A phenylalanine near the end of a helix stands out on this target, an SMI1/KNR4 family protein from Pseudomonas. The starting design, a 72-residue minibinder, gathers side chains from its helices and a loop around that one ring.

Target sequence: MLENSINAKIPSEFLLFIQEYNMNNFTLGPISFGTNEDYVEQLIEINTDNDFSRWWTEKSRPTNTIAIATSDPYTILLNTENGKIFAITSESKMSDYKAIACNFEMFARGVGTIFLKQGTPSEVISAVHAESGEFWQELLS

Starting binder: SFFYGWIIMIALAKYNSGNPEENPDEFLEFAKKLINSKEMRERLSPEEREEILKAVEKRAEELKKEYEKKKQ

Predicted structure:
């Protein structure tokens, strides 16, 4: 149902997580997943809405991605082909598009670790296999 | 540790704790519930469970203090 509504295949790791667990009204530290009582409906709305053209300099959602969370000013994207996690702002360009984590589990582990204050930015960047450290460094500044 | 971050993410998502910064006592309760579960007792040593419990308790206390400061 979700995949048909968004017209995208979703990495099974993430799909199984949101089917098993409740992400409604769910914020952990600076990361906001669900902002209302229906996270799945929120995912459908965000990923089928033309709002990307209003806030994203490239005017359309990056190919093979879905938005799964926010961390103002970032929108958190999941790449549906390779499972990598990205963070973009309204001024991001595709040439600046570098993974912040190698998959959803590593992203989630990183967020939880930062929330618990159990690691430095450099430790988290390494552990999640980030291709750029800027996101994690800004999250902790 | 990095694994402890995963445990906390699961605990919050599993028990629908919402925003731990606004509900530090609920965060602590749900984290303890998961850490003391049969699944976690089978996956973690007593020493590892004690370490994550200490980290969770410390974090919850910090959140309570931060919340009290915002009320001033």
């Amino acid at each position: 149902m979700l995949e048909n509504s968004i017209n995208a295949k979703i990495p099974s790791e993430f799909l199984l997580f949101i089917q098993e667990y409740n992400m409604n009204n769910f914020t952990l530290g600076p990361i906001s997943f669900g902002t209302n009582e229906d996270y799945v409906e929120q995912l459908i709305e965000i990923n089928t809405d033309n709002d990307f053209s209003r806030w994203w300099t490239e005017k359309s959602r990056p190919t093979n991605t879905i938005a799964i969370a926010t961390s103002d000013p970032y929108t958190i994207l999941l790449n549906t082909e390779n499972g990598k996690i990205f963070a973009i702002t309204s001024e991001s360009k595709m040439s600046d598009y570098k993974a912040i984590a190698c998959n959803f589990e590593m992203f989630a582990r990183g967020v939880g670790t930062i929330f618990l204050k159990q690691g430095t930015p450099s430790e988290v960047i390494s552990a999640v296999h980030a291709e750029s450290g800027e996101f994690w460094q800004e999250l902790l500044s | 540790s990095f694994f402890y971050g995963w445990i906390i993410m699961i605990a919050l998502a599993k028990y629908n704790s919402g925003n731990p910064e606004e509900n530090p006592d609920e965060f602590l309760e749900f984290a303890k519930k998961l850490i003391n579960s049969k699944e976690m007792r089978e996956r973690l040593s007593p020493e590892e469970r004690e370490e994550i419990l200490k980290a969770v308790e410390k974090r919850a206390e910090e959140l309570k203090k931060e919340y009290e400061k915002k009320k001033q």

The ring is the target's F115. Nearby, the binder's first helix lies across a hydrophobic patch formed by target residues F17, F26, L28, F33 and A108. Every structure here is computed, and every statement about binding is inferred from those models, with nothing measured.

## Candidate 1: F3I

With F3I, predicted affinity stays about level. Both side chains, on the binder's first helix, only graze the target's R109, so there is probably little to gain or lose. The edit is not kept.

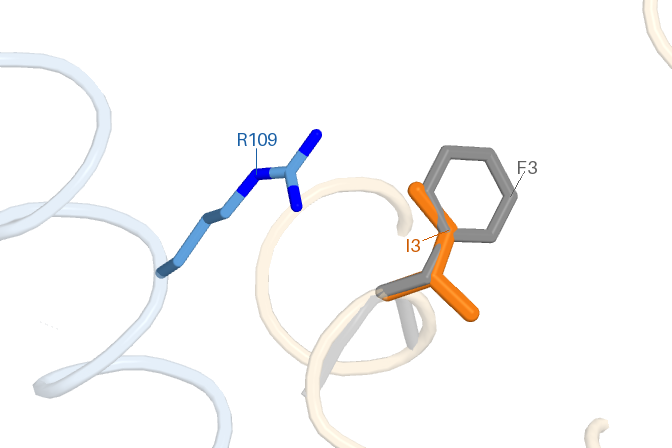
F3I beside target R109, with the old side chain in gray, the new one in orange and the target's residues in blue. Throughout, dashed lines are the polar contacts of just the one model drawn; the text counts only contacts that most of the models share.

## Candidate 2: V56M

Compared with the starting design, V56M is predicted to reduce affinity. Valine and methionine alike just brush the target's L116 from the binder's fourth helix. Elsewhere, the binder's A13 loses contact with target F17, which may reflect a shifted fit, but the local contacts don't explain the loss. Valine stays.

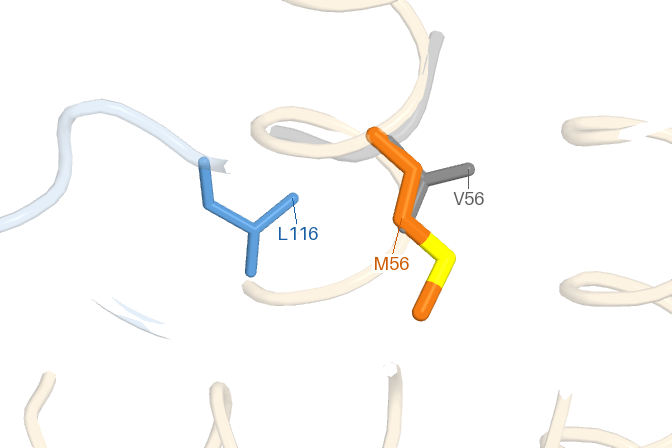
V56M beside target L116.

## Candidate 3: G5N, E21K, R59E

In predicted binding, G5N, E21K and R59E are a large step backward, and the binder can no longer be placed reliably on the target. Its G5 sat close to target A108, G112 and T113, where a side chain may not fit. Its E21 and R59 hydrogen-bonded to the backbone of target G29 and F115, respectively. Any of the edits could be responsible, and all are dropped.

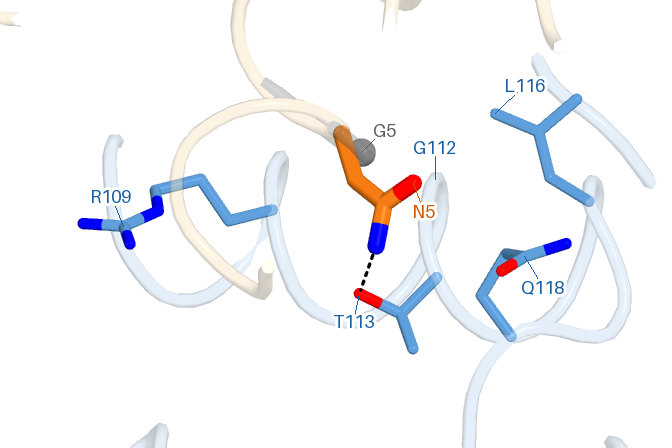
G5N with target R109, G112, T113, L116 and Q118.

## Candidate 4: F2W

F2W enlarges a ring at the start of the first helix, and modelled affinity holds steady. Tryptophan keeps the contacts with target M106, R109, G110, A127 and V128 and adds T113. The extra contact brings no clear benefit, so phenylalanine stays.

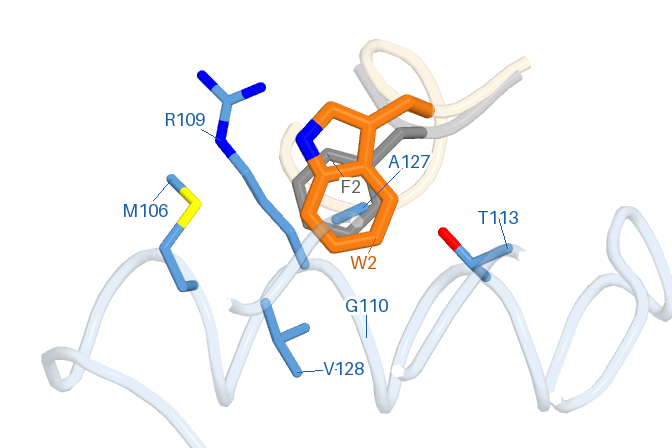
F2W among target M106, R109, G110, T113, A127 and V128.

## Candidate 5: M9I

For M9I, the affinity prediction is essentially flat. From the middle of the first helix, methionine reaches target F17, F26, F33 and A108. The shorter, branched isoleucine trades F26 and F33 for L28 and G112, apparently an even exchange, and is not adopted.

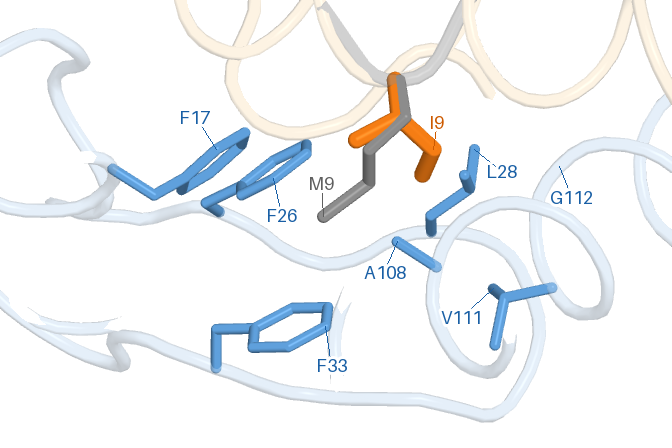
M9I with target F17, F26, L28, F33, A108, V111 and G112.

## Candidate 6: A55I

A55I is predicted to enhance affinity over the starting design. On the fourth helix, alanine touches only the target's Q118, while isoleucine also reaches L116. A longer side chain probably spans the gap to this edge of the site better. This becomes the best design so far.

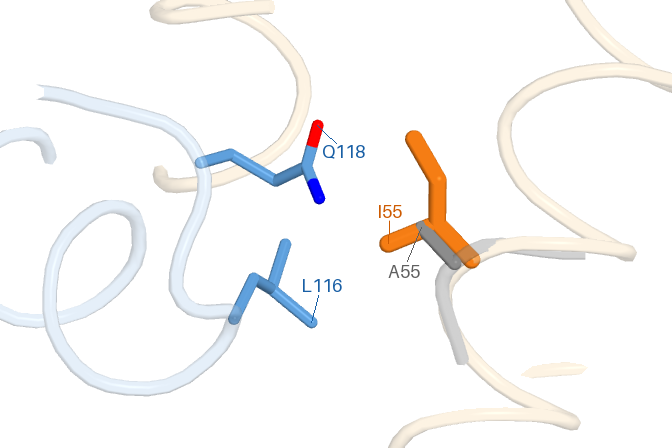
A55I beside target L116 and Q118.

## Candidate 7: M9F

In modelled binding, M9F is neither a gain nor a loss against the best design so far. Phenylalanine keeps methionine's partners and adds target L28 and F104. A ring seems a natural match for this aromatic patch, yet the wider contact gives no clear advantage, and the candidate is set aside.

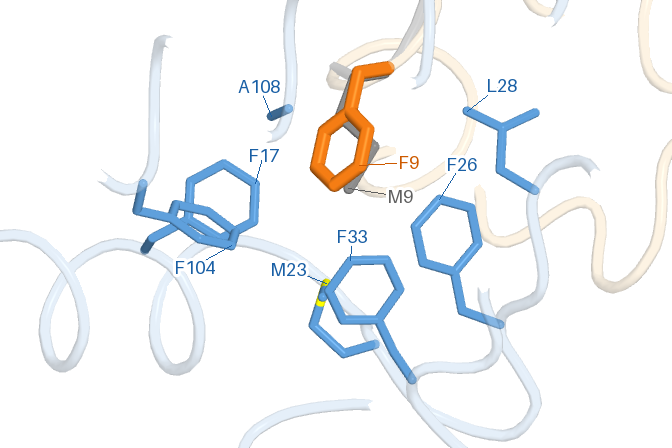
M9F among target F17, M23, F26, L28, F33, F104 and A108.

## Candidate 8: W6E, I10L, L12V

W6E, I10L and L12V rework the first helix, and predicted affinity falls. Glutamate gives up tryptophan's packing against target F17 and A108 for a salt bridge with R109, while sitting near the like-charged E105. The binder's L10 gains target F17, and its V12 loses target L28. The salt bridge from binder E62 to target K117 also disappears. The cause can't be singled out, and the set is dropped.

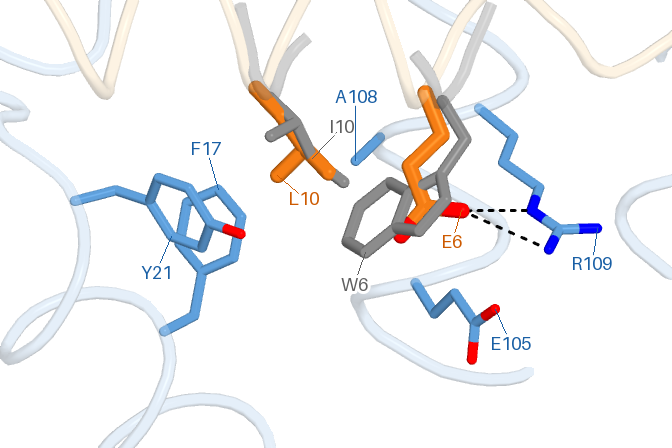
W6E and I10L with target F17, Y21, E105, A108 and R109.

## Candidate 9: F2L, I8V, M9F

With F2L, I8V and M9F, predicted affinity goes up. The binder's L2 leaves target M106, G110 and V128 and picks up T113, while its V8 still meets target F115 and L116. Its F9 again extends to target L28 and F104, and its S1 gains a backbone hydrogen bond to target R109.

Since M9F alone made little difference, the gain presumably needs at least one of the smaller side chains. All three edits are carried forward.

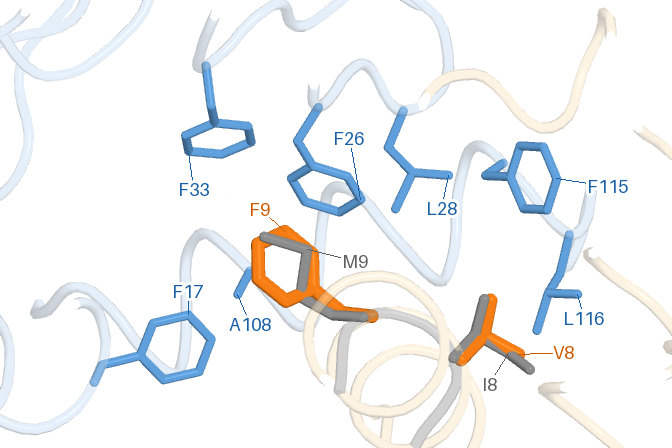
M9F and I8V with target F17, F26, L28, F33, A108, F115 and L116.

## Candidate 10: L12Y, N16H, I55T

Compared with the best design so far, L12Y, N16H and I55T are predicted to reduce affinity sharply. Tyrosine keeps target F26 but loses L28. In the loop, histidine hydrogen-bonds to the backbone of target N22 and N24, while the binder's G18 loses its backbone bond to target T27. Threonine keeps isoleucine's partners but offers less hydrophobic surface. New hydrogen bonds don't guarantee a gain, and none of these edits is kept.

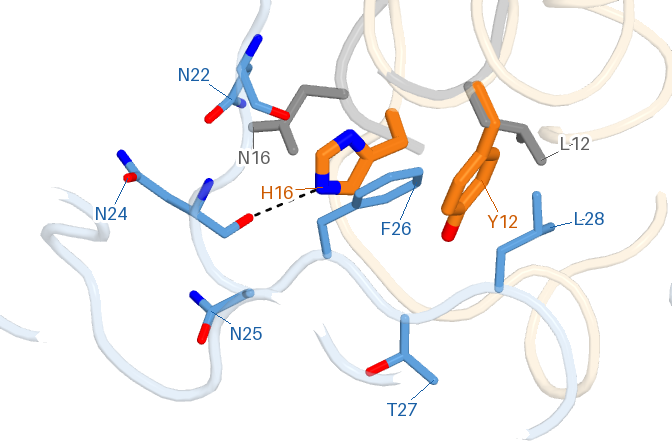
N16H and L12Y with target N22, N24, N25, F26, T27 and L28.

## Candidate 11: L12V, F30G, L34F

In predicted binding, L12V, F30G and L34F are an improvement. Valine holds target F26 and lets go of L28, while the binder's F9 now reaches target V111. Positions 30 and 34, on the second helix, make no lasting target contact before or after. The binder may settle differently, but the contacts don't clearly explain the gain. This is the new best design so far.

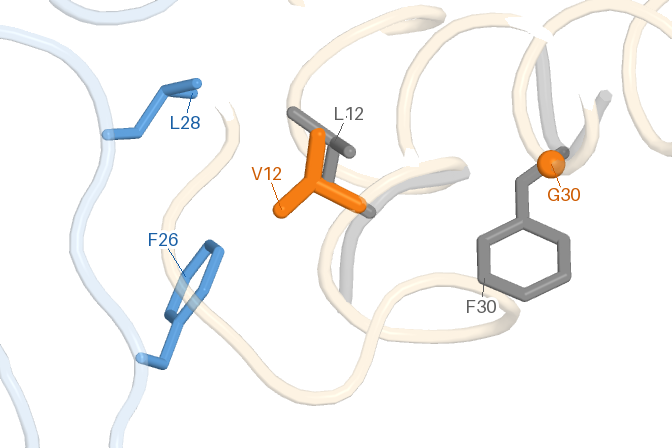
L12V and F30G, shown with target F26 and L28.

## Candidate 12: G5L, F9L, A13I

G5L, F9L and A13I alter the first helix's binding face, and modelled affinity falls steeply. Position 9 loses its hold on the whole hydrophobic patch, and position 13 keeps target Y21 but loses F17 and F26. Bulk in place of glycine and alanine plausibly props the helix away from the target, though losing the ring may also matter. The edits are discarded.

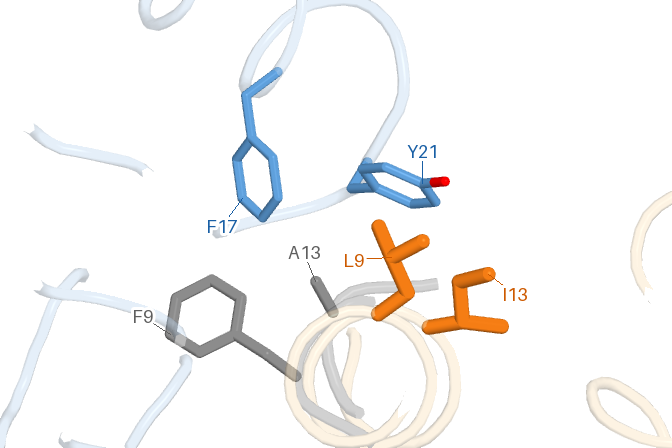
F9L and A13I with target F17 and Y21, the old binder overlaid on the new pose.

## Candidate 13: W6E

For W6E alone, predicted affinity is about unchanged. Glutamate again gives up target F17 and A108 and forms a salt bridge with R109. That attraction may offset both the lost packing and repulsion from the target's E105. The best design so far stays as it is.

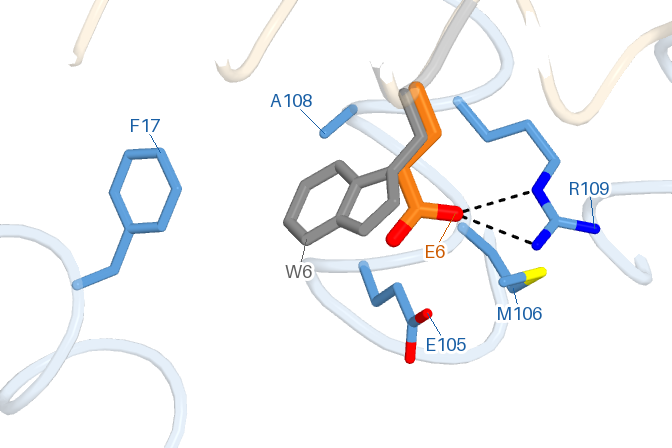
W6E with target F17, E105, M106, A108 and R109.

## Candidate 14: S1K, F9Y, L63F

S1K, F9Y and L63F are predicted to weaken binding greatly. The binder's first residue loses its backbone hydrogen bond to target R109, while position 63 still touches target F115. Tyrosine stays in the hydrophobic patch but loses target F104 and V111. Burying its hydroxyl could be costly, although that change isn't tested alone. Nothing is carried forward.

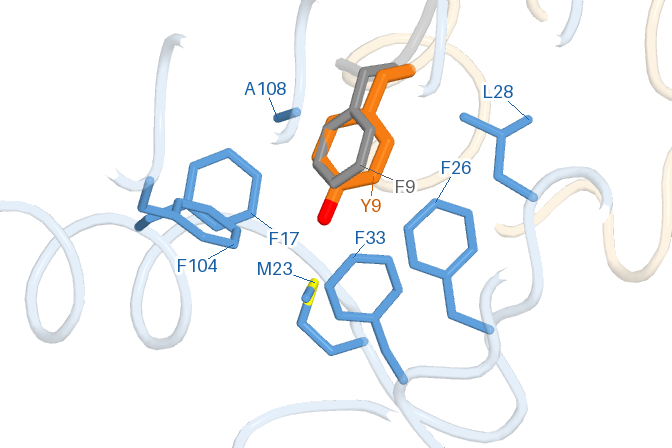
F9Y among target F17, M23, F26, L28, F33, F104 and A108.

## Candidate 15: W6F, F9I, K14F

In modelled binding, W6F, F9I and K14F are a major setback. The binder's F6 only skims target R109, its I9 has no stable contact, and its F14 rests against target Y21 as lysine did. Isoleucine was tolerated at position 9 in the starting design, so the loss probably depends on the accompanying edits or on those adopted since. All three are dropped.

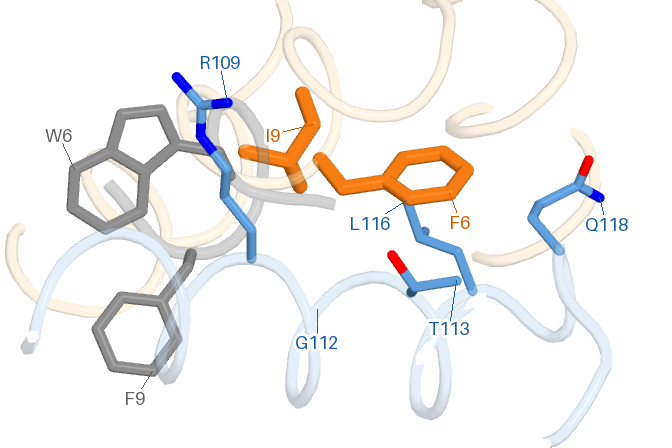
F9I and W6F with target R109, G112, T113, L116 and Q118, the old binder overlaid on the new pose.

## Candidate 16: W6H, P20L, I55V

The binder takes on W6H, P20L and I55V, and its expected affinity drops a long way. Histidine loses target F17 and A108 without the salt bridge that glutamate made. Replacing the loop's proline removes a contact with target F115 and may loosen the loop. Valine still meets target L116 and Q118. The blame can't be divided among the edits, and none is kept.

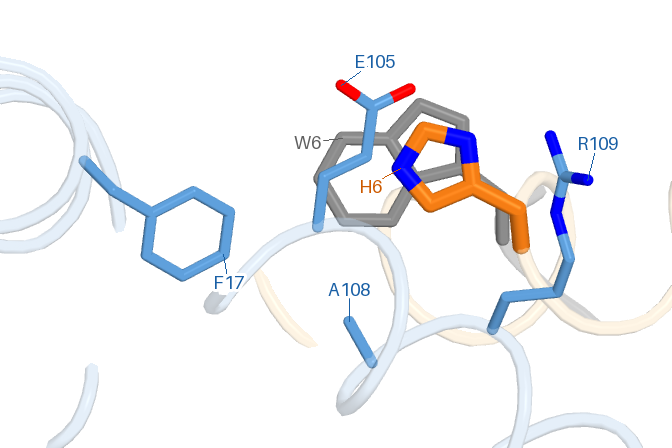
W6H with target F17, E105, A108 and R109.

## Candidate 17: G18D, N19D, I55K

With G18D, N19D and I55K, predicted affinity stays about level. In the binder's loop, position 18 loses only glancing contacts, and position 19 still touches target T27. Lysine loses target L116 but keeps Q118, its long side chain perhaps standing in partly for isoleucine. The edits are not adopted.

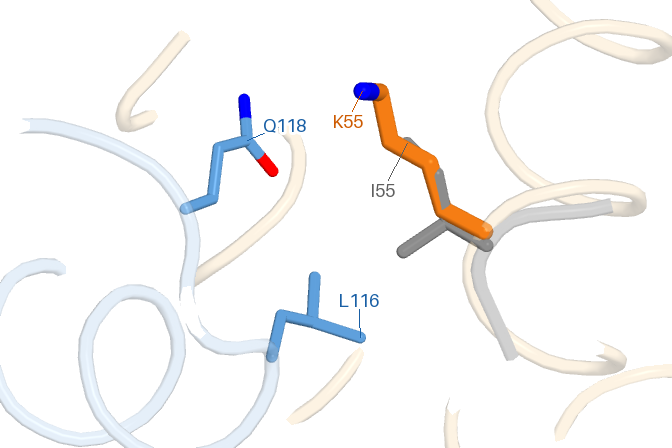
I55K beside target L116 and Q118.

## Candidate 18: W6E, I10L, E21D

Against the best design so far, W6E, I10L and E21D are predicted to enhance affinity, and they are kept. The binder's E6 forms its salt bridge with target R109, its L10 retains target F17 and Y21, and position 21 shifts from grazing target G29 to grazing F115. Elsewhere, binder L2 and V12 regain target T113 and L28, and binder N16 hydrogen-bonds to the backbone of target N22. W6E alone was neutral, so the gain may come from small adjustments involving the other edits.

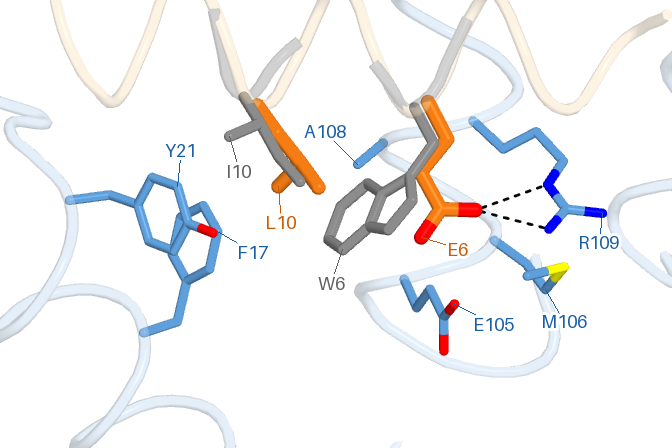
W6E and I10L with target F17, Y21, E105, M106, A108 and R109.

## The resulting design

Candidate 18 is the best overall, with a confidently modelled interface and far better predicted binding than the start. It carries F2L, W6E, I8V, M9F, I10L, L12V, E21D, F30G, L34F and A55I.

Final binder: SLFYGEIVFLAVAKYNSGNPDENPDEFLEGAKKFINSKEMRERLSPEEREEILKIVEKRAEELKKEYEKKKQ

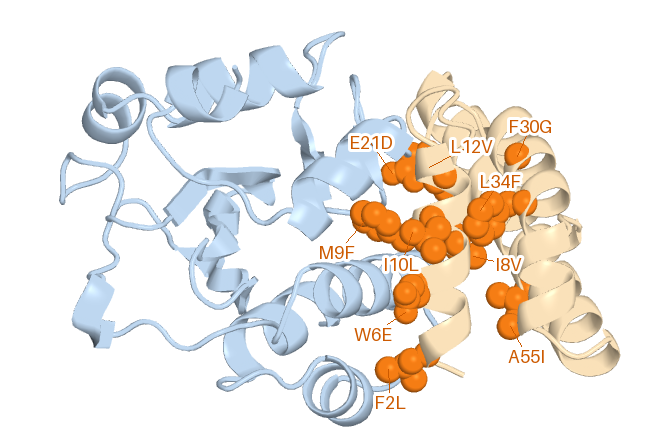
The whole final complex, with the target in pale blue, the binder in pale orange and side chains that differ from the start as orange spheres.

## What this target wants

The predictions favor a helix lying close against the target's hydrophobic patch. At its center, binder F9 reaches target F17, F26, F33, F104 and their neighbors, flanked by the aliphatic side chains of binder L10 and V12. Binder positions 5 and 13 stay small, and A13 and N16 hydrogen-bond to the target's backbone around N22.

Around the target's F115, the favored design supplies nonpolar contact from V8, P20, F27 and L63, plus a hydrogen bond from R59 to the backbone. Isoleucine at binder position 55, beside target L116 and Q118, is the only edit predicted to help on its own. Near target R109, leucine suits binder position 2, and position 6 accepts either tryptophan's packing or glutamate's salt bridge.

The predictions disfavor combinations that enlarge binder positions 5 or 13, put tyrosine at 9 or 12, or replace P20 or R59, though none of those edits was tested alone. Methionine at 56 is disfavored by itself. Context matters throughout: W6E, I10L and L12V together lower predicted affinity in an earlier design, yet all three belong to the best one.